Target, a DUF4019 domain-containing protein from Halomonas: MMKQLLTLVTLCLFAFASLAQSSNVVDEANAWLTTVDAGKYEESWQQAGGYFQSAISQAEWVDALNNARSPLGELLSRVVTESTEHDSLPGVPDSHYTIMIFESQFEHLEAAKETVTLVNEASNWHVVGYFIAPGH

Starting antibody Fv, numbered sequentially along each chain: VH: QVQLQQPGAELVKPGASVKLSCKASGYIFTYNYINWVKQRPGQGLEWIGNVYPRDGNTNYNEKFKNKATLTVDTSSSTAYMQLSSLTSDDSAFYYCVRQTIYQIFYWGQGTLVTVSA VL: EIVMTQAAPSVPVTPGESVSISCRSSKSVDLTNGYGGPNWFLQRPGQSPQLLIYRTSIRASGVPDRFSGSGSETAFTLRTSRVEAEDVGVYYCMQIEGKTLTFGSGTKLELK

The two are predicted to dock like this:
């Protein structure tokens, strides 16, 4: 009874830490995507990390999202289909990245694939990339 | 406005070294690679290498690893490329090129290096 | 050690024509995570190169919408739908592999 209780507590602590980290990256991606879905493109740039902000100006970012997202209309559904960790990505510094891939539907695009890239810095996740394309 | 300022020309003697500068402004210097690219007059583009200013890490094209040395001075937001043991084959335009994590590229105007006896 | 091949060294065009410029990679390029695919640059006479397209198909800020990029695996295309005089110059594709950049040999657009 005592050994099983201690084992359960230890597993819960590791599981909670694992879930909290996973939830933190998922929560950050979803919060950021919610800002984009609401058409708050300037805000989505302001919420991204310094890597992202140094990569593209706010004006360039707003233009990109006006071209890529505004024609799609409102979001109807979104489901994460992949979440992978990477130490290296083409043309970027080595770090701790998570790439999340979503399948989504919009008013004017029945199938879309969204890719969100996040970097972990000082135990915080920051969005550093977003890509959307028609699904298959 | 993003600017990468390079001197227009350098005239150097065979066998000497030259240190080319690239002064950056208008962005956070430490968060973007600086690449260096060679172009002989009328020829194509050839990647030499890059440096990441935040940690000073470099990557070189194997062809140039004994020719070029890439450094940065973060306090002045300046990248440098030293070319050693110059020959007439080193006469070319040399561009510094800012590369963002989003794979957006901004080019300097280039420095024309002329190696002349 | 990826190689980017632009088979056509030059393409003569008449203003107003549509033109496509091809670039082939020696290795299949994975576009799944959005970090793949070549960049395209235009070098106008007497100027440094200018970014037109990054990551296969994304138009850089300020680039006219007559330019588009496409492709997958080993075959990539830059298209301009109505050539203008300012489009004359040399077009380069470039692929990132790891930390290295590899340029194609260039394709010159020339007015007939």
């Amino acid at each position: 009874m005592m050994k099983q209780l201690l084992t359960l507590v230890t597993l819960c602590l590791f599981a909670f830490a694992s879930l909290a980290q996973s939830s933190n990256v998922v929560d950050e991606a979803n919060a950021w995507l919610t800002t984009v879905d609401a058409g708050k493109y300037e805000e989505s740039w302001q919420q991204a990390g310094g890597y992202f902000q140094s990569a593209i100006s706010q004006a360039e970012w707003v233009d990109a999202l006006n071209n890529a997202r505004s024609p799609l209309g409102e979001l109807l559904s979104r489901v994460v289909t992949e979440s992978t960790e990477h130490d290296s990505l083409p043309g970027v510094p080595d770090s701790h990245y998570t790439i999340m891939i979503f399948e989504s539907q919009f008013e004017h695009l029945e199938a879309a694939k969204e890719t969100v890239t996040l970097v972990n810095e000082a135990s915080n996740w920051h969005v550093v990339g977003y890509f959307i394309a028609p699904g298959h | 406005q993003v600017q990468l300022q390079q001197p227009g020309a350098e005239l150097v003697k065979p066998g000497a070294s030259v240190k080319l500068s690239c002064k950056a402004s208008g962005y956070i210097f430490t968060y973007n690679y600086i690449n260096w690219v060679k172009q002989r007059p009328g020829q194509g583009l050839e990647w030499i290498g890059n440096v990441y200013p935040r940690d000073g890490n470099t990557n070189y094209n194997e062809k140039f690893k004994n020719k070029a040395t890439l450094t940065v001075d973060t306090s002045s937001s300046t990248a440098y490329m030293q070319l050693s043991s110059l020959t007439s084959d080193d006469s070319a335009f040399y561009y510094c090129v800012r590369q963002t994590i989003y794979q957006i590229f901004y080019w300097g105007q280039g420095t024309l290096v002329t190696v002349s006896a | 050690e990826i190689v980017m091949t632009q088979a056509a060294p030059s393409v003569p065009v008449t203003p107003g024509e549509s033109v496509s410029i091809s670039c082939r990679s020696s290795k299949s390029v994975d576009l799944t995570n959005g970090y793949g695919g070549p960049n395209w640059f235009l070098q106008r006479p007497g100027q440094s190169p200018q970014l037109l397209i990054y990551r296969t198909s994304i138009r850089a800020s300020g680039v006219p919408d007559r330019f588009s990029g496409s492709g997958s695996e080993t075959a990539f295309t830059l298209r301009t739908s109505r050539v203008e005089a300012e489009d004359v110059g040399v077009y380069y594709c470039m692929q990132i592999e790891g930390k290295t950049l590899t340029f194609g040999s260039g394709t010159k657009l020339e007015l007939k």

All structures and outcomes here were computed by a structure prediction model, and no binding was measured experimentally.

## Step 1: VL G98->S

VL G98, in CDR-L3, made a backbone-to-backbone hydrogen bond with target G91. With serine the design ranked about the same, and the starting design remained the reference, the best so far. The bond survived, as it needs no side chain, though CDR-H3 lost some contacts and gained another.

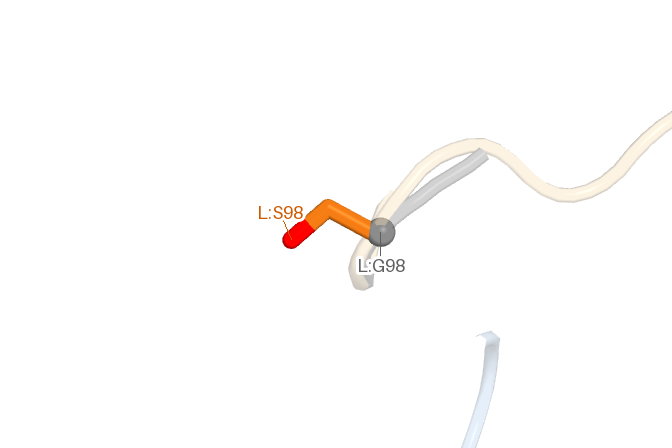
VL G98->S, with the old residue gray and the new one orange; target residues are blue in close-ups, but none is near enough to appear here. Each close-up shows one of several predicted models, with close polar atoms joined by dashes; only those that persist from model to model count as bonds in the text.

## Step 2: VH Y102->L/VL I58->L

VH Y102, in CDR-H3, lay against target W61 and G129 and hydrogen-bonded to the Y130 backbone. VL I58, in CDR-L2, touched target F131. The pair scored above the reference and replaced it. VH L102 settled on target F52 and A55, while VL L58 kept the F131 contact. Leucine may suit that hydrophobic helical surface, but neither mutation was tested alone.

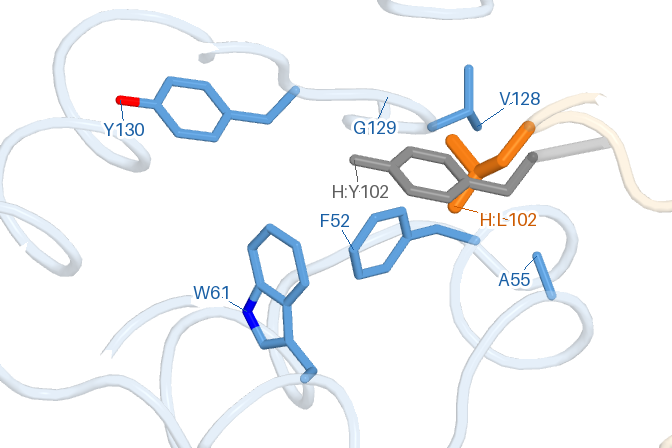
VH Y102->L among target F52, A55, W61 and Y130.

## Step 3: VH T100->R/VH Q103->K

In CDR-H3, T100 rested on target A55, and Q103 touched target G91 and hydrogen-bonded to the P90 backbone. The predicted effect was strongly negative, and both mutations were dropped. VH R100 gained a salt bridge with target E60, but VH K103 held no stable contact, and neighboring VH R98, I101 and L102 each lost one. Two long, charged side chains may have unsettled the loop.

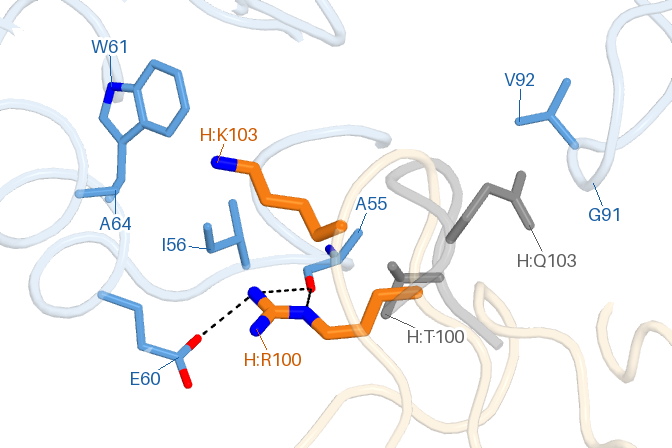
VH T100->R/VH Q103->K near target A55, I56, E60 and G91.

## Step 4: VH Y31->D

VH Y31, in CDR-H1, leaned on target Y51 and S54. The aspartate version ranked better and became the reference. VH D31 only grazed target G50, Y51 and S54, so the ring was apparently dispensable. The contacts did not explain the gain.

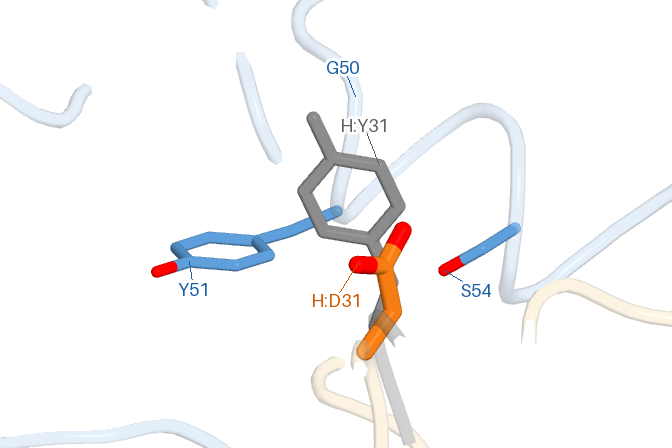
VH Y31->D beside target G50, Y51 and S54.

## Step 5: VH I28->Q/VL L58->I

VH I28, in CDR-H1, had no lasting target contact. VL L58, here reverted to its starting residue, touched target F131. The predicted effect was positive, and both were carried forward. VH Q28 stayed off the target and VL I58 stayed on F131, but hydrogen bonds appeared from VH D31 to target S54 and from VH Y52 to target Y51. Any benefit may have been indirect and could not be assigned to either mutation.

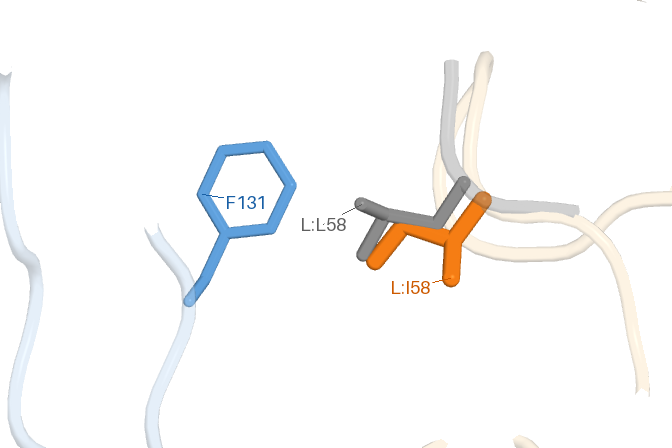
VL L58->I next to target F131.

## Step 6: VL G36->R

VL G36, in CDR-L1, just brushed target P90. Arginine scored below the reference and was discarded. It added no real contact, while VL Y35 lost its hydrogen bond to target T117 and VH Q99 left target G91. The loop may depend on glycine's flexibility to position VL Y35.

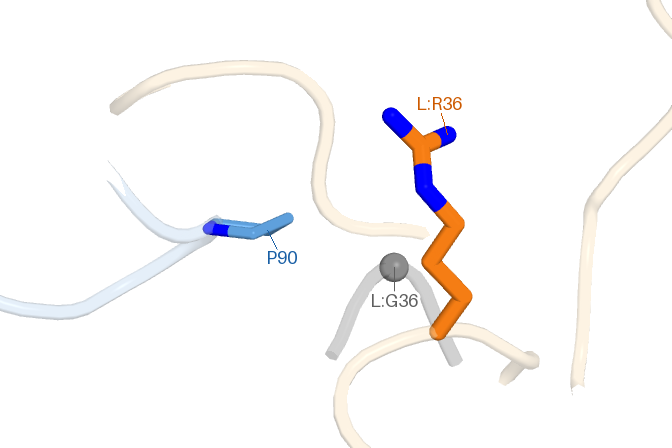
VL G36->R near target P90.

## Step 7: VH Y52->F/VH Q103->H

VH Y52, in CDR-H2, hydrogen-bonded to target Y51 and touched P93, while VH Q103 bonded to the target P90 backbone. The predicted effect was neutral, so the reference stood. VH F52 lay against both Y51 and P93, and VH H103 kept the backbone bond while also packing against P90. The added packing may have offset the hydrogen bonds lost at VH positions 31 and 52 and VL Y35.

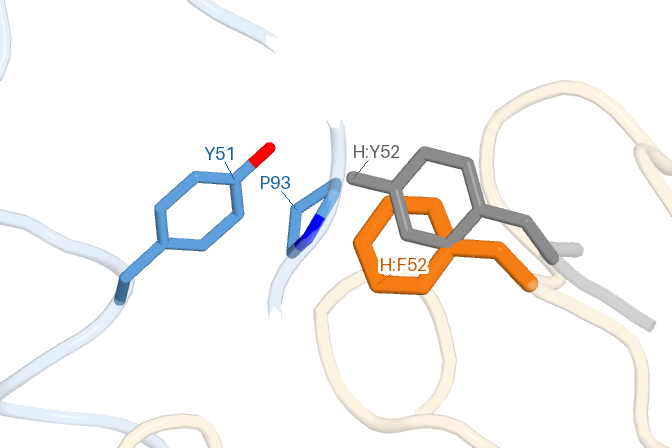
VH Y52->F with target Y51 and P93.

## Step 8: VH Y27->W/VH L102->V

VH Y27, in CDR-H1, scarcely reached target S54, and VH L102 sat against target F52, A55 and I56. This design ranked far worse and was set aside. VH W27 found no stable contact, and VH V102 no longer reached I56. The shorter side chain might have underfilled the site, though this step could not separate the two mutations.

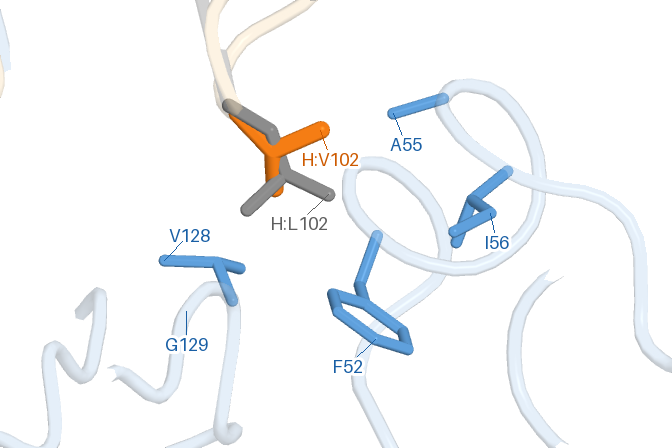
VH L102->V facing target F52, A55 and I56.

## Step 9: VH L102->F/VL Y35->I

VH L102 covered target F52, A55 and I56. VL Y35 spanned target L89, P90, V92 and T117, hydrogen-bonding to the last. Together the mutations scored below the reference and were not kept. VH F102 extended its contacts to target W61, V128 and G129, but VL I35 retained only L89. Losing the tyrosine's reach and hydroxyl was a plausible cause, although phenylalanine could also have crowded its site.

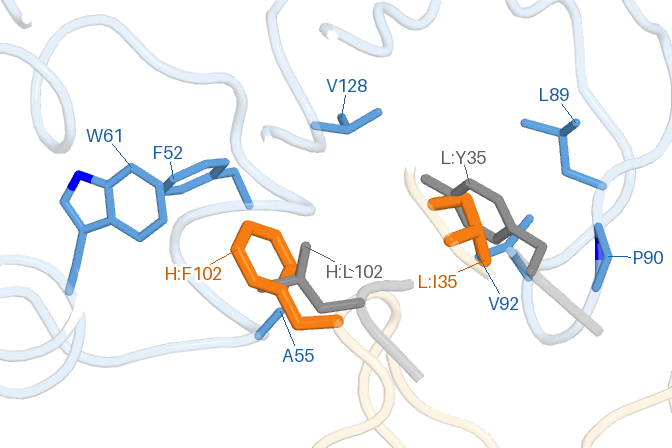
VH L102->F/VL Y35->I with target F52, A55, W61, L89, P90 and V92.

## Step 10: VH L102->V

This step changed only VH L102, the residue touching target F52, A55 and I56. The design ranked far worse, leaving the reference unchanged. Valine again missed I56, and VH Y52 again lost its bond to target Y51. This mutation alone could account for step 8, probably because valine is too short for the patch.

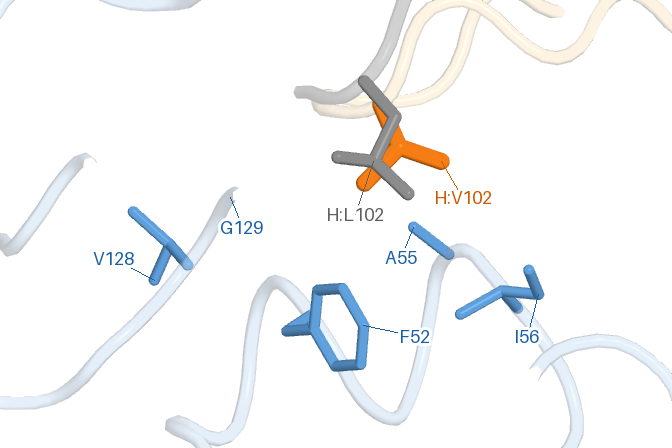
VH L102->V with target F52, A55, I56, V128 and G129.

## Step 11: VL N33->Q/VL G98->D

VL N33, in CDR-L1, touched target I99, and VL G98 made its backbone bond to target G91. The predicted effect was negative, and neither mutation was retained. Both contacts persisted, but VH D31 and VH Y52 lost their hydrogen bonds to the target. The local contacts offered no clear explanation.

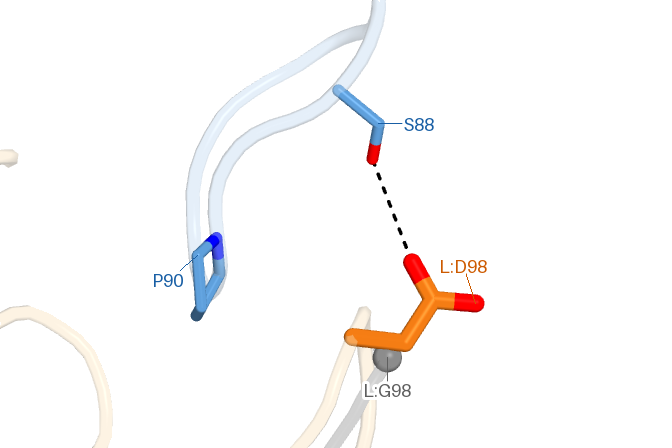
VL G98->D near target S88 and P90.

## Step 12: VL I96->L

VL I96, in CDR-L3, rested against target P90. Leucine scored far below the reference and was rejected. It touched both P90 and G91, yet VH Q99 lost G91 and the hydrogen bonds from VH D31 and VH Y52 disappeared. Moving the side chain's branch point may have shifted how the target loop sat between VH and VL.

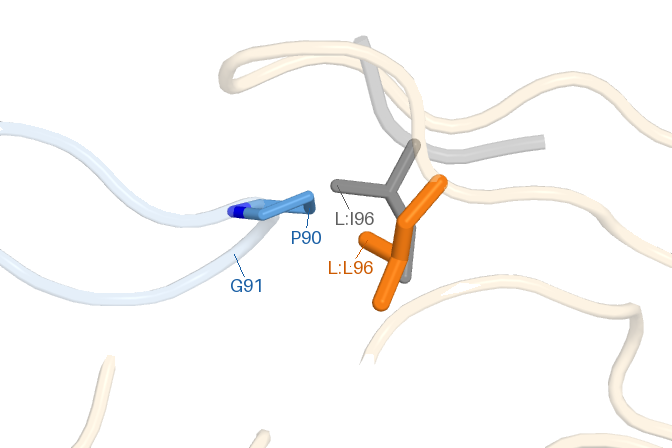
VL I96->L against target P90 and G91.

## Step 13: VH I101->E/VH Y106->M

In CDR-H3, I101 nestled among target Y51, V92, Y97 and V128, and Y106 hydrogen-bonded to the target A55 backbone. The pair ranked far worse and was dropped. VH E101 kept only Y51 and V92, VH M106 lost contact, and the hydrogen bonds from VH Q103 and VL Y35 broke. A charge in a hydrophobic pocket was likely costly, but the missing hydroxyl may have contributed.

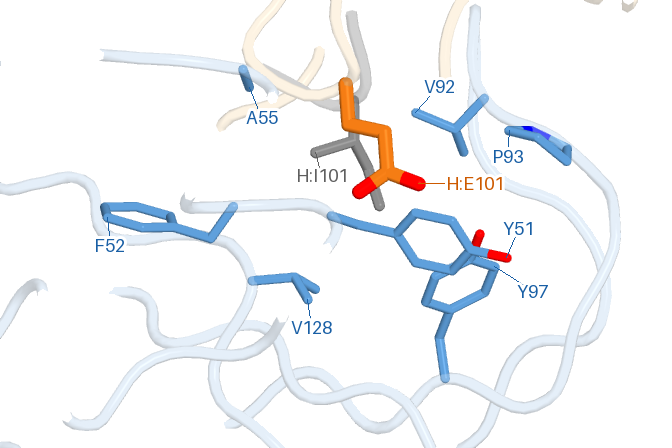
VH I101->E among target Y51, V92, Y97 and V128.

## Step 14: VH Y33->P

VH Y33, in CDR-H1, lay along target G91, V92 and P93. The predicted effect was strongly positive, making this the new reference. Proline touched only G91, but VH N32 and VH Y52 both formed hydrogen bonds to that residue's backbone, and VH Y52 moved from target Y51 and P93 onto V92. The smaller, rigid residue may have shaped CDR-H1 and let its neighbors approach the target loop.

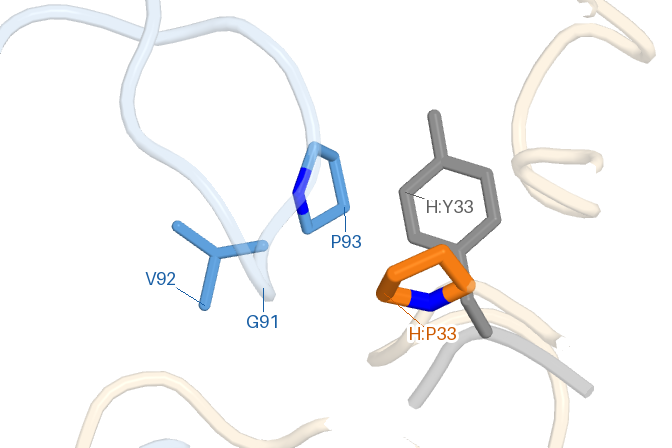
VH Y33->P beside target G91, V92 and P93.

## Step 15: VH R54->V

VH R54, in CDR-H2, touched target P93. With valine the design scored level with the reference, which was retained. The P93 contact remained, and VH D31 regained its bond to target S54 as VH Y52 lost its bond to G91. Arginine's charge seemed to matter little here.

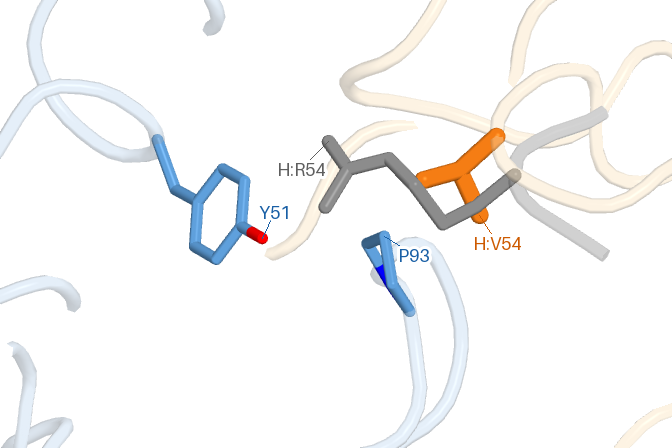
VH R54->V near target Y51 and P93.

## Final design

The best design came from step 14 and carried VH I28->Q/VH Y31->D/VH Y33->P/VH Y102->L. It ranked far better than the start, with a confidently predicted interface.

Final sequence: VH: QVQLQQPGAELVKPGASVKLSCKASGYQFTDNPINWVKQRPGQGLEWIGNVYPRDGNTNYNEKFKNKATLTVDTSSSTAYMQLSSLTSDDSAFYYCVRQTILQIFYWGQGTLVTVSA VL: EIVMTQAAPSVPVTPGESVSISCRSSKSVDLTNGYGGPNWFLQRPGQSPQLLIYRTSIRASGVPDRFSGSGSETAFTLRTSRVEAEDVGVYYCMQIEGKTLTFGSGTKLELK

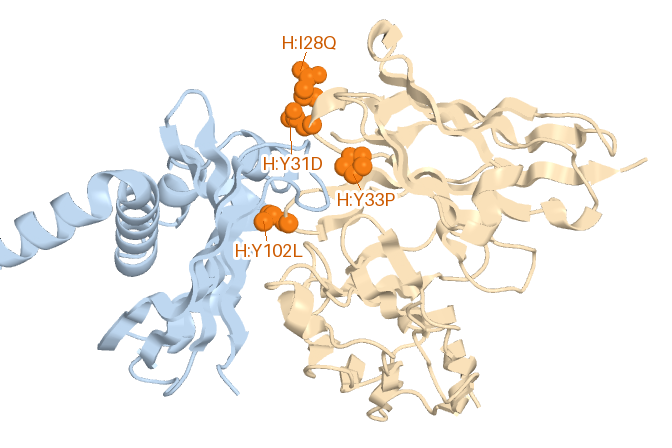
The final complex, with the target pale blue, the binder pale orange and side chains that differ from the start as orange spheres.

## What the target wants

The predictions favored hydrophobic CDR-H3 side chains at the center: isoleucine at VH 101 against target Y51, V92 and V128, and leucine at VH 102 against target F52, A55, I56 and F131. Around the target's P90 and G91, they favored proline at VH 33, isoleucine at VL 96, tyrosine at VL 35 with glycine beside it, and a hydrogen-bond donor at VH 103. VH 31 did better with aspartate than tyrosine, while VH 54 and VL 98 each tolerated a small, uncharged replacement.

The clearest things to avoid were valine at VH 102, leucine at VL 96 and arginine at VL 36. New charges in CDR-H3 also fared badly, though they were only tested in paired mutations. Extra contacts alone did not ensure stronger predicted binding, and the largest gain came from a residue that touched less of the target itself.